# An antibody Fv against a DUF3244 protein

One leucine, lying on a strand of the target and met by two VL loops, marks the middle of this binding site. The target is a DUF3244 domain-containing protein from Bacteroides thetaiotaomicron, and the binder is an antibody Fv. All structures here are computed, as is every verdict on binding; nothing is measured.

Target sequence: MYPLNLYYEGSTLFIHANIDLENIIIEVKDSFNKTIYLDLTSIQANNEHVFTLENISSGEYIIEIKSGENYIIGCFIL

Starting Fv: VH: EVQLLESGGRLVQPGGSLTLSCAASGFTFSNNYMSWLRQAPGKGLEWVSGITPTGGTTYYAASVKGRFTISRDNSKNTLYLQMNSLTADDTAVYYCAKDGDDYIATQAFAYWGQGTLVTVSS VL: DIQMTQSPSTLSASVGDRVNITCRASQSIYDVLAWYQQKPGKAPKFLMYKASNLHTGVPSRFSGSGSGTEFTLTISSLQPDDFATYYCQHGTVKTATFGQGTKVEIK

Predicted structure:
């Protein structure tokens, strides 16, 4: 079982926790490596963290999620 | 050159209301998260409120939530803070601040105005 | 809520000294920490972000280190211009928290 599932619809991102995720950092970077979203939060199992990116260009984006030493990276295109 | 100029600070009575303004220039205002911060006389820095570039989402410190309202008018390059139900604990210099080029506003505050003083006195 | 605690509250040093200021977070904040300098009657001046990345124009005698819960601001050779109060700060899209400050006094 993956610890989380990532979904995106337009510029809205959904992080579904399959297990309790405590003290995770969620960072989104644009193609110039600029951080455009950063949150430090916890997500209880079977809940979602949802956010919408504002004022962004079309292009490639990277999302990074850290939980202690564990690290998940995704790519999405707007 | 980035410039932020706060205005509207004055003496008000407890329970009163006041609106602060911050005139912004030298950057594309509508692309930037904006924040209000404050510093009570002889005390440290406190973040008060933040607002997304479009104004779609607003954030508040617990000490001001429900009493203060942050807003922006991107056509006028102006940030606002409406302060209601003021108490002596709200006495401070209020600063307008913006993010830097590499990060979002609340992650770090790269540019600050010179501040405007609000005094709440009984 | 994340609390930031600085030490020492006040530090006295001479020009040329190496100065260290510590900032501790109540839980891990990874490397998401900024440092500021403030002189009396002035707005804070941004020094660095992500614990160790110097802001443009900040002298190279300033450096930062740490991750997780403990962070250090170092001034390698204190100059007269460095007399000020220093603040650490953690922030995310939704909130920001400052340390209580460290006043550096030059003897």

Numbering runs sequentially along each chain. The leucine is the target's Leu38, and the site extends to its loop residues Asn23 and Glu54. Each candidate makes one substitution in the current lead, initially the starting Fv.

## The VL loops

What does VL V93Y do in CDR-L3? It ranks far worse. Valine packs against target Tyr37, Leu38 and Asp39 and shares a backbone hydrogen bond with Leu38. With tyrosine no reliable complex emerges, perhaps because the ring cannot fit so close to the strand.

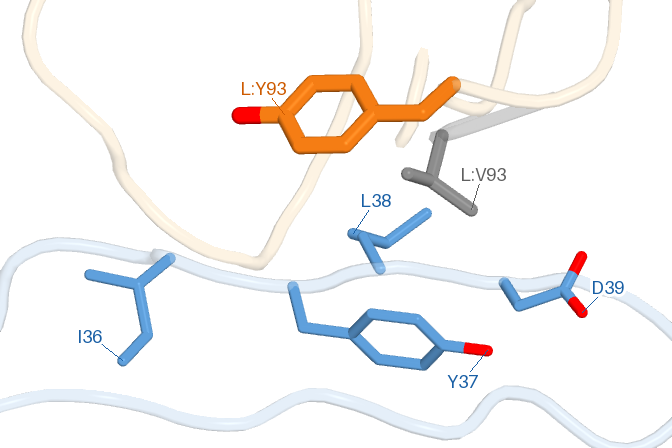
VL V93Y overlaid on the earlier pose near target Tyr37, Leu38 and Asp39, with the old side chain gray, the new one orange and target residues blue. Throughout, dashed lines are the polar contacts of just the one model drawn; the text counts only contacts that most of the models share.

How does VL Y30V fare in CDR-L1? The predicted effect is strongly negative. Tyrosine rests on target Ile25, Leu40 and Lys66, and hydrogen-bonds to the backbone of Asn23, Lys66 and Gly68. Valine has neither the reach nor the hydroxyl, and its placement is uncertain.

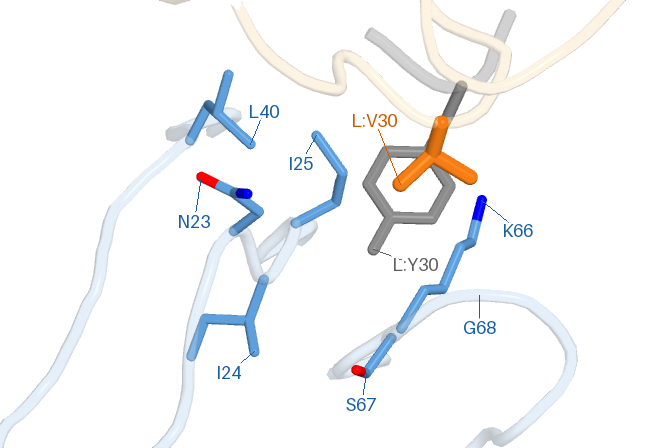
VL Y30V with target Asn23, Ile25, Leu40, Lys66 and Gly68.

And VL Y30F? It too ranks far worse, with no dependable pose. Phenylalanine keeps the ring and removes only the hydroxyl, which suggests that the bonds to the target's backbone are central to tyrosine's role.

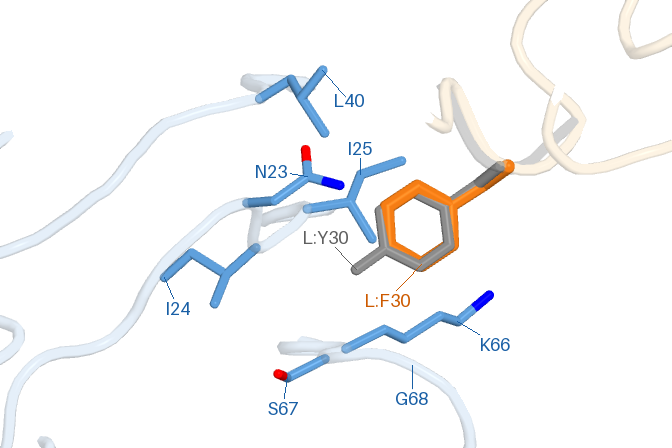
VL Y30F with target Asn23, Ile25, Leu40, Lys66 and Gly68.

## Around the target's Glu54 and Leu38

What follows from VH T54G in CDR-H2? It is predicted to strengthen binding and becomes the current lead. Threonine packs against target Glu54 and bonds to it through both side chain and backbone; glycine keeps only the backbone bond. Elsewhere, VH Ile104 gains packing on target Lys34 and VL Lys94 bonds to the backbone of target Leu40, while VH Asn31 lets go of target Asn55. Glycine's flexibility may let the Fv settle more comfortably.

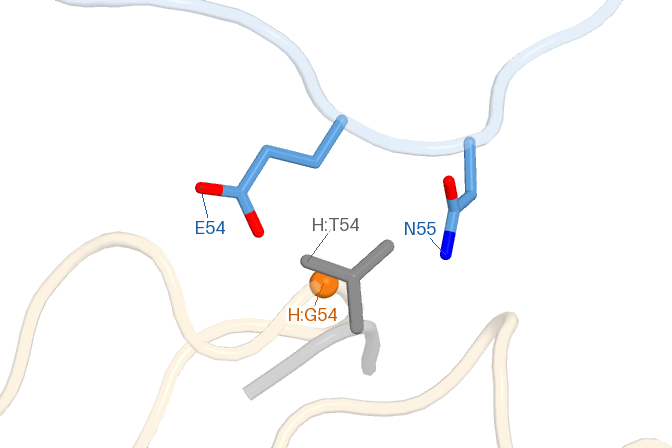
VH T54G beside target Glu54 and Asn55.

Where does VH A105L, in CDR-H3, leave us? With what is expected to be a much weaker binder. Alanine only grazes target Thr35, Tyr37 and Leu38, and leucine yields no trustworthy pose. Light contact need not mean spare room.

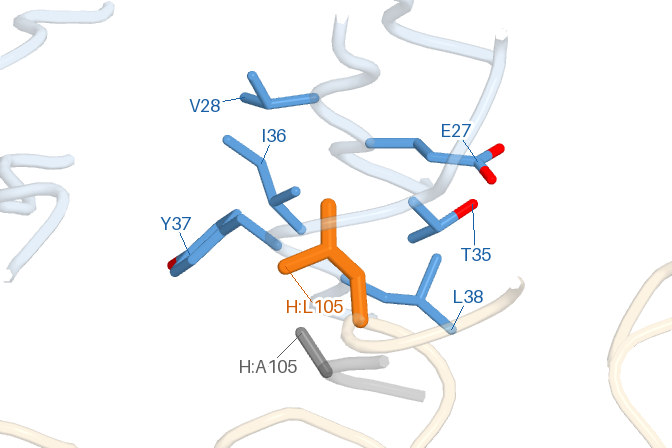
VH A105L overlaid on the earlier pose near target Thr35, Tyr37 and Leu38.

What about VL G91E in CDR-L3? It ranks far worse. Glycine just brushes target Leu38, and the glutamate variant cannot be placed with confidence. A long, charged side chain plausibly crowds the loop.

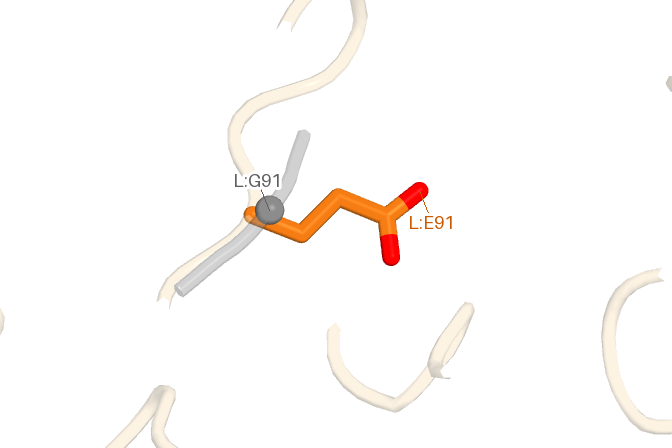
VL G91E overlaid on the earlier pose, with no target residue near enough to draw.

Does VL G91S behave differently? It ranks worse, though less severely. Serine brushes target Leu38 as glycine does, while VH Ile104 loses its packing on target Lys34. The local contacts explain little, but both results suggest the loop prefers no side chain here.

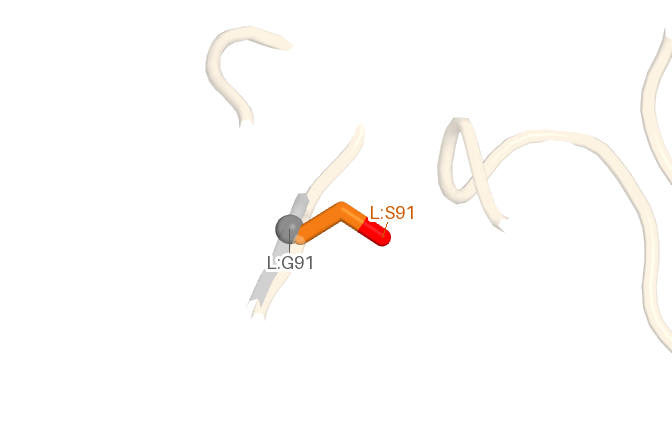
VL G91S, with no target residue near enough to draw.

How is VH T57H received in CDR-H2? It is predicted to weaken binding greatly. Threonine scarcely meets target Glu54, and histidine leaves the complex poorly defined. So faint a contact does not account for the loss.

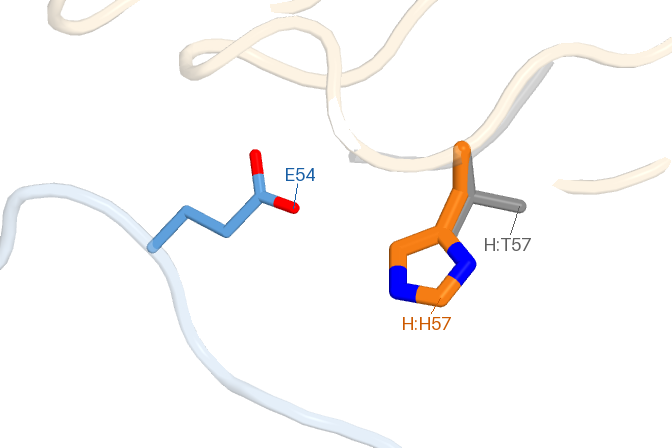
VH T57H overlaid on the earlier pose near target Glu54.

## CDR-L1 and the VH loops

What happens with VL Y30M? The candidate ranks far worse, without a convincing pose. Methionine is long and hydrophobic, but cannot reproduce tyrosine's flat packing or its hydrogen bonds to target Asn23, Lys66 and Gly68.

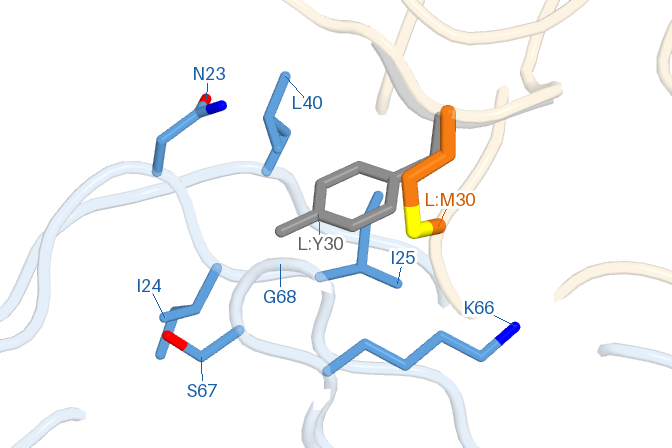
VL Y30M overlaid on the earlier pose near target Asn23, Ile25, Lys66 and Gly68.

What does VH I104R bring to CDR-H3? The predicted effect is positive, and the current lead now carries it along with VH T54G. Arginine retains isoleucine's backbone bond with target Thr35 and its packing on Ile36, but exchanges packing on Lys34 for a salt bridge with Asp30. Its hydrocarbon stem and charged tip seem to suit a spot that is partly hydrophobic and partly acidic.

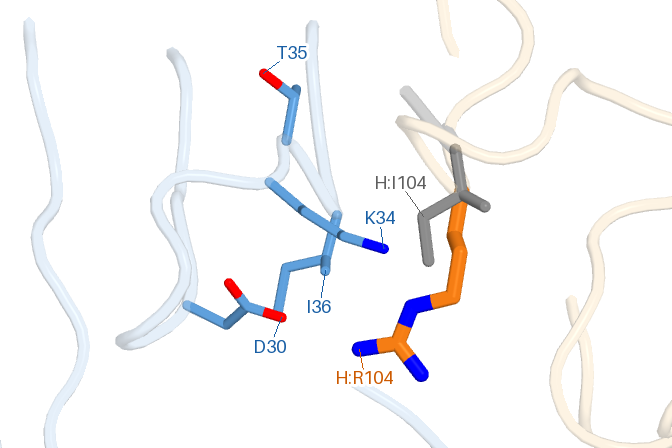
VH I104R with target Asp30, Lys34, Thr35 and Ile36.

Suppose we make VH G54S? We get a candidate expected to be a weaker binder. Serine keeps glycine's backbone bond to target Glu54 and adds a side-chain bond. However, VH Gly55 and Gly56 lose their backbone bonds to that glutamate, and VH Asp101 loses its bond to target Lys34. As with threonine, a hydroxyl here appears to be worth less than glycine's freedom.

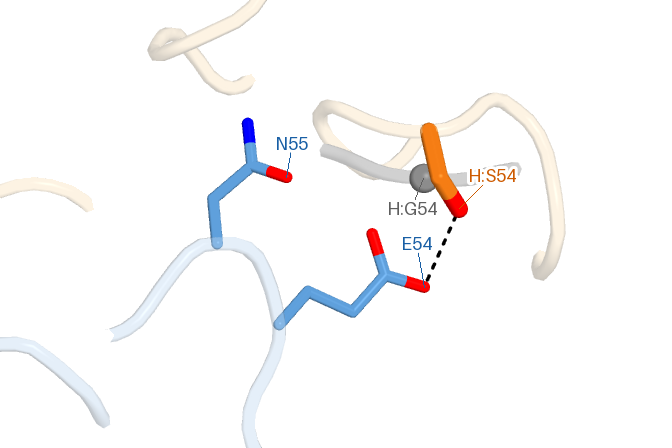
VH G54S beside target Glu54 and Asn55.

How does VH D102G compare in CDR-H3? It ranks far worse. In the current lead, aspartate only skims target Lys34 and Thr35, yet glycine gives no reliable complex. The contacts leave this unexplained, though aspartate may help shape the loop.

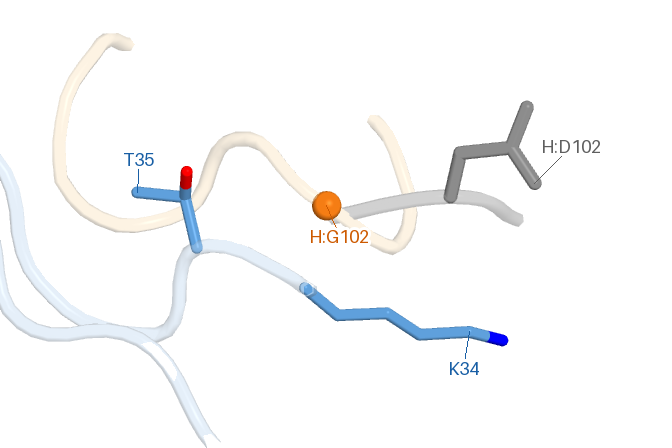
VH D102G overlaid on the earlier pose near target Lys34 and Thr35.

And what of VL Y30W? It is predicted to weaken binding sharply. Tryptophan still bonds to the backbone of target Asn23 and packs on Ile25, Lys66 and Gly68, adding Ser67. But it loses tyrosine's bond to Gly68 and its packing on Leu40. VL Gln27 and Ser28 also release target Asn23, and VH Asp101 releases target Lys34. The larger ring probably displaces CDR-L1.

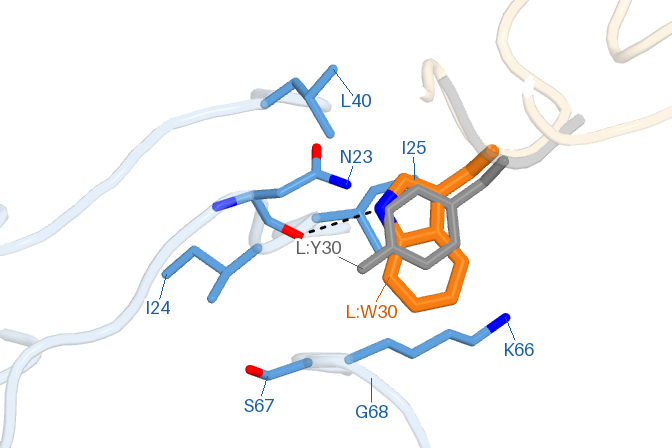
VL Y30W with target Asn23, Ile25, Leu40, Lys66, Ser67 and Gly68.

## CDR-H3 along the target strand

What is the effect of VH D102H? It is predicted to be strongly negative. Histidine keeps no consistent contact where aspartate skims target Lys34 and Thr35. VH Asp101 and Arg104 also lose their backbone bonds, to Lys34 and Thr35 respectively. Since glycine fares badly too, bulk alone is an unlikely cause; aspartate's charge or shape may matter.

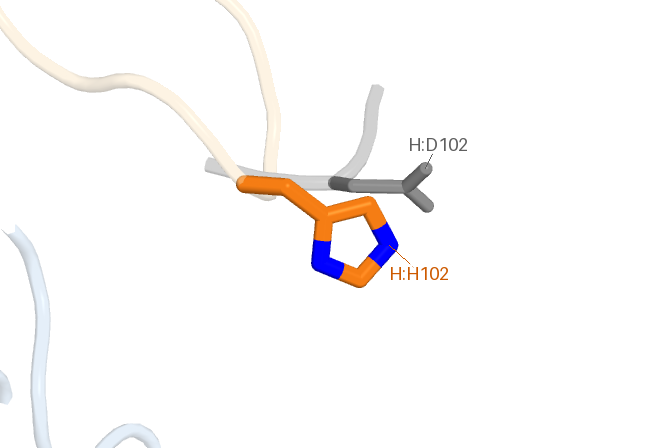
VH D102H with the earlier binder overlaid on the new pose and no target residue near enough to draw.

Where does VH A105G stand? It ranks better and is carried into the current lead. Alanine by now packs on target Tyr37, whereas glycine makes a backbone hydrogen bond with Leu38. VH Arg104 gains a backbone bond with target Tyr37, and VH Asp102 packs on target Lys34 and forms a salt bridge with it. In exchange, VH Asp101 loses its bond to target Lys34, and VL Tyr30 its packing on target Lys66. Removing the methyl apparently lets the two backbones pair, which also fits the poor result with leucine.

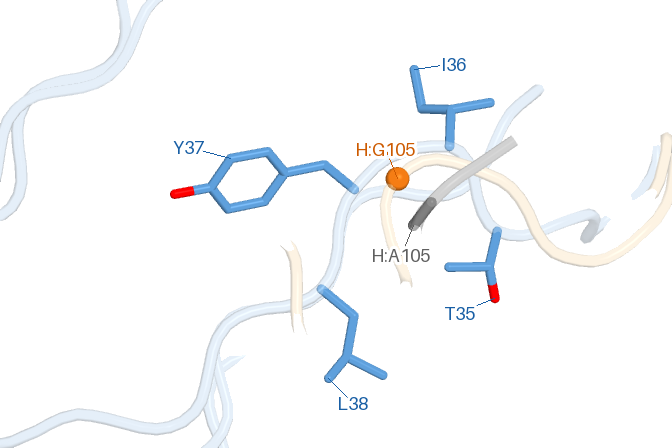
VH A105G with target Thr35, Ile36, Tyr37 and Leu38.

What comes of VH R104P? It ranks worse. Arginine pairs with the backbone of target Thr35 and Tyr37 and packs on Ile36, while proline hardly reaches the strand. VH Asp102 loses its hold on target Lys34, and VH Gly105 its bond with target Leu38. Unlike isoleucine and arginine, proline has no backbone NH to donate, which likely breaks the pairing.

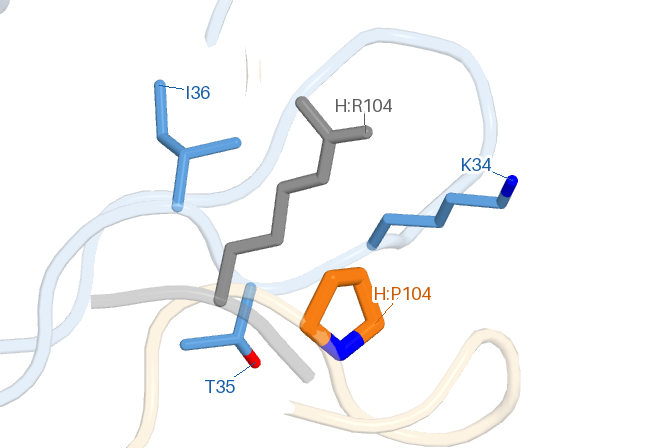
VH R104P with target Lys34, Thr35 and Ile36.

## The whole interface

The best design combines VH T54G, I104R and A105G. It ranks far better than the start, and its predicted interface is confident.

Final Fv: VH: EVQLLESGGRLVQPGGSLTLSCAASGFTFSNNYMSWLRQAPGKGLEWVSGITPGGGTTYYAASVKGRFTISRDNSKNTLYLQMNSLTADDTAVYYCAKDGDDYRGTQAFAYWGQGTLVTVSS VL: DIQMTQSPSTLSASVGDRVNITCRASQSIYDVLAWYQQKPGKAPKFLMYKASNLHTGVPSRFSGSGSGTEFTLTISSLQPDDFATYYCQHGTVKTATFGQGTKVEIK

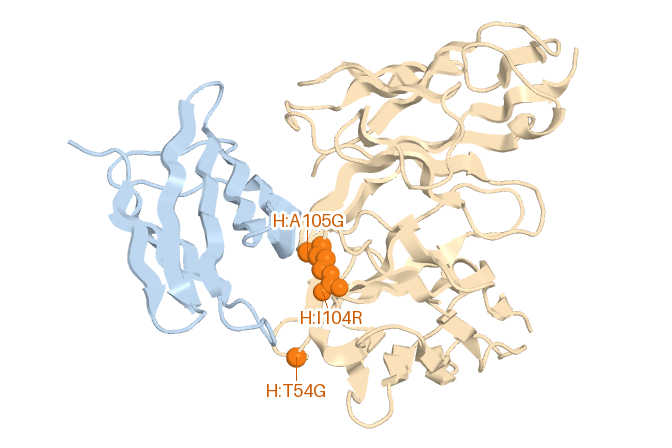
The final complex, with the target pale blue, the binder pale orange and the side chains that differ from the start as orange spheres.

So what does this target want? The predictions favor backbone pairing along its Thr35 to Leu38 stretch, supplied by VH Arg104, VH Gly105 and VL Val93. VH 104 needs a free backbone NH and a side chain that can pack on target Ile36. Arginine does best of those tried, although its salt bridge with target Asp30 is absent from the final model.

They also favor tyrosine at VL 30, for both ring and hydroxyl, and glycine at VH 54, where the loop holds target Glu54 largely through its backbone. Aspartate is preferred at VH 102, opposite target Lys34. The modelled salt bridges from VL Lys50 and Lys94 to target Glu27 and Asp39 remain untested.

What the predictions discourage is added bulk at VL 91, VL 93, VH 57 and VH 105, proline at VH 104, and a new side-chain bond that costs the neighboring backbone its contacts.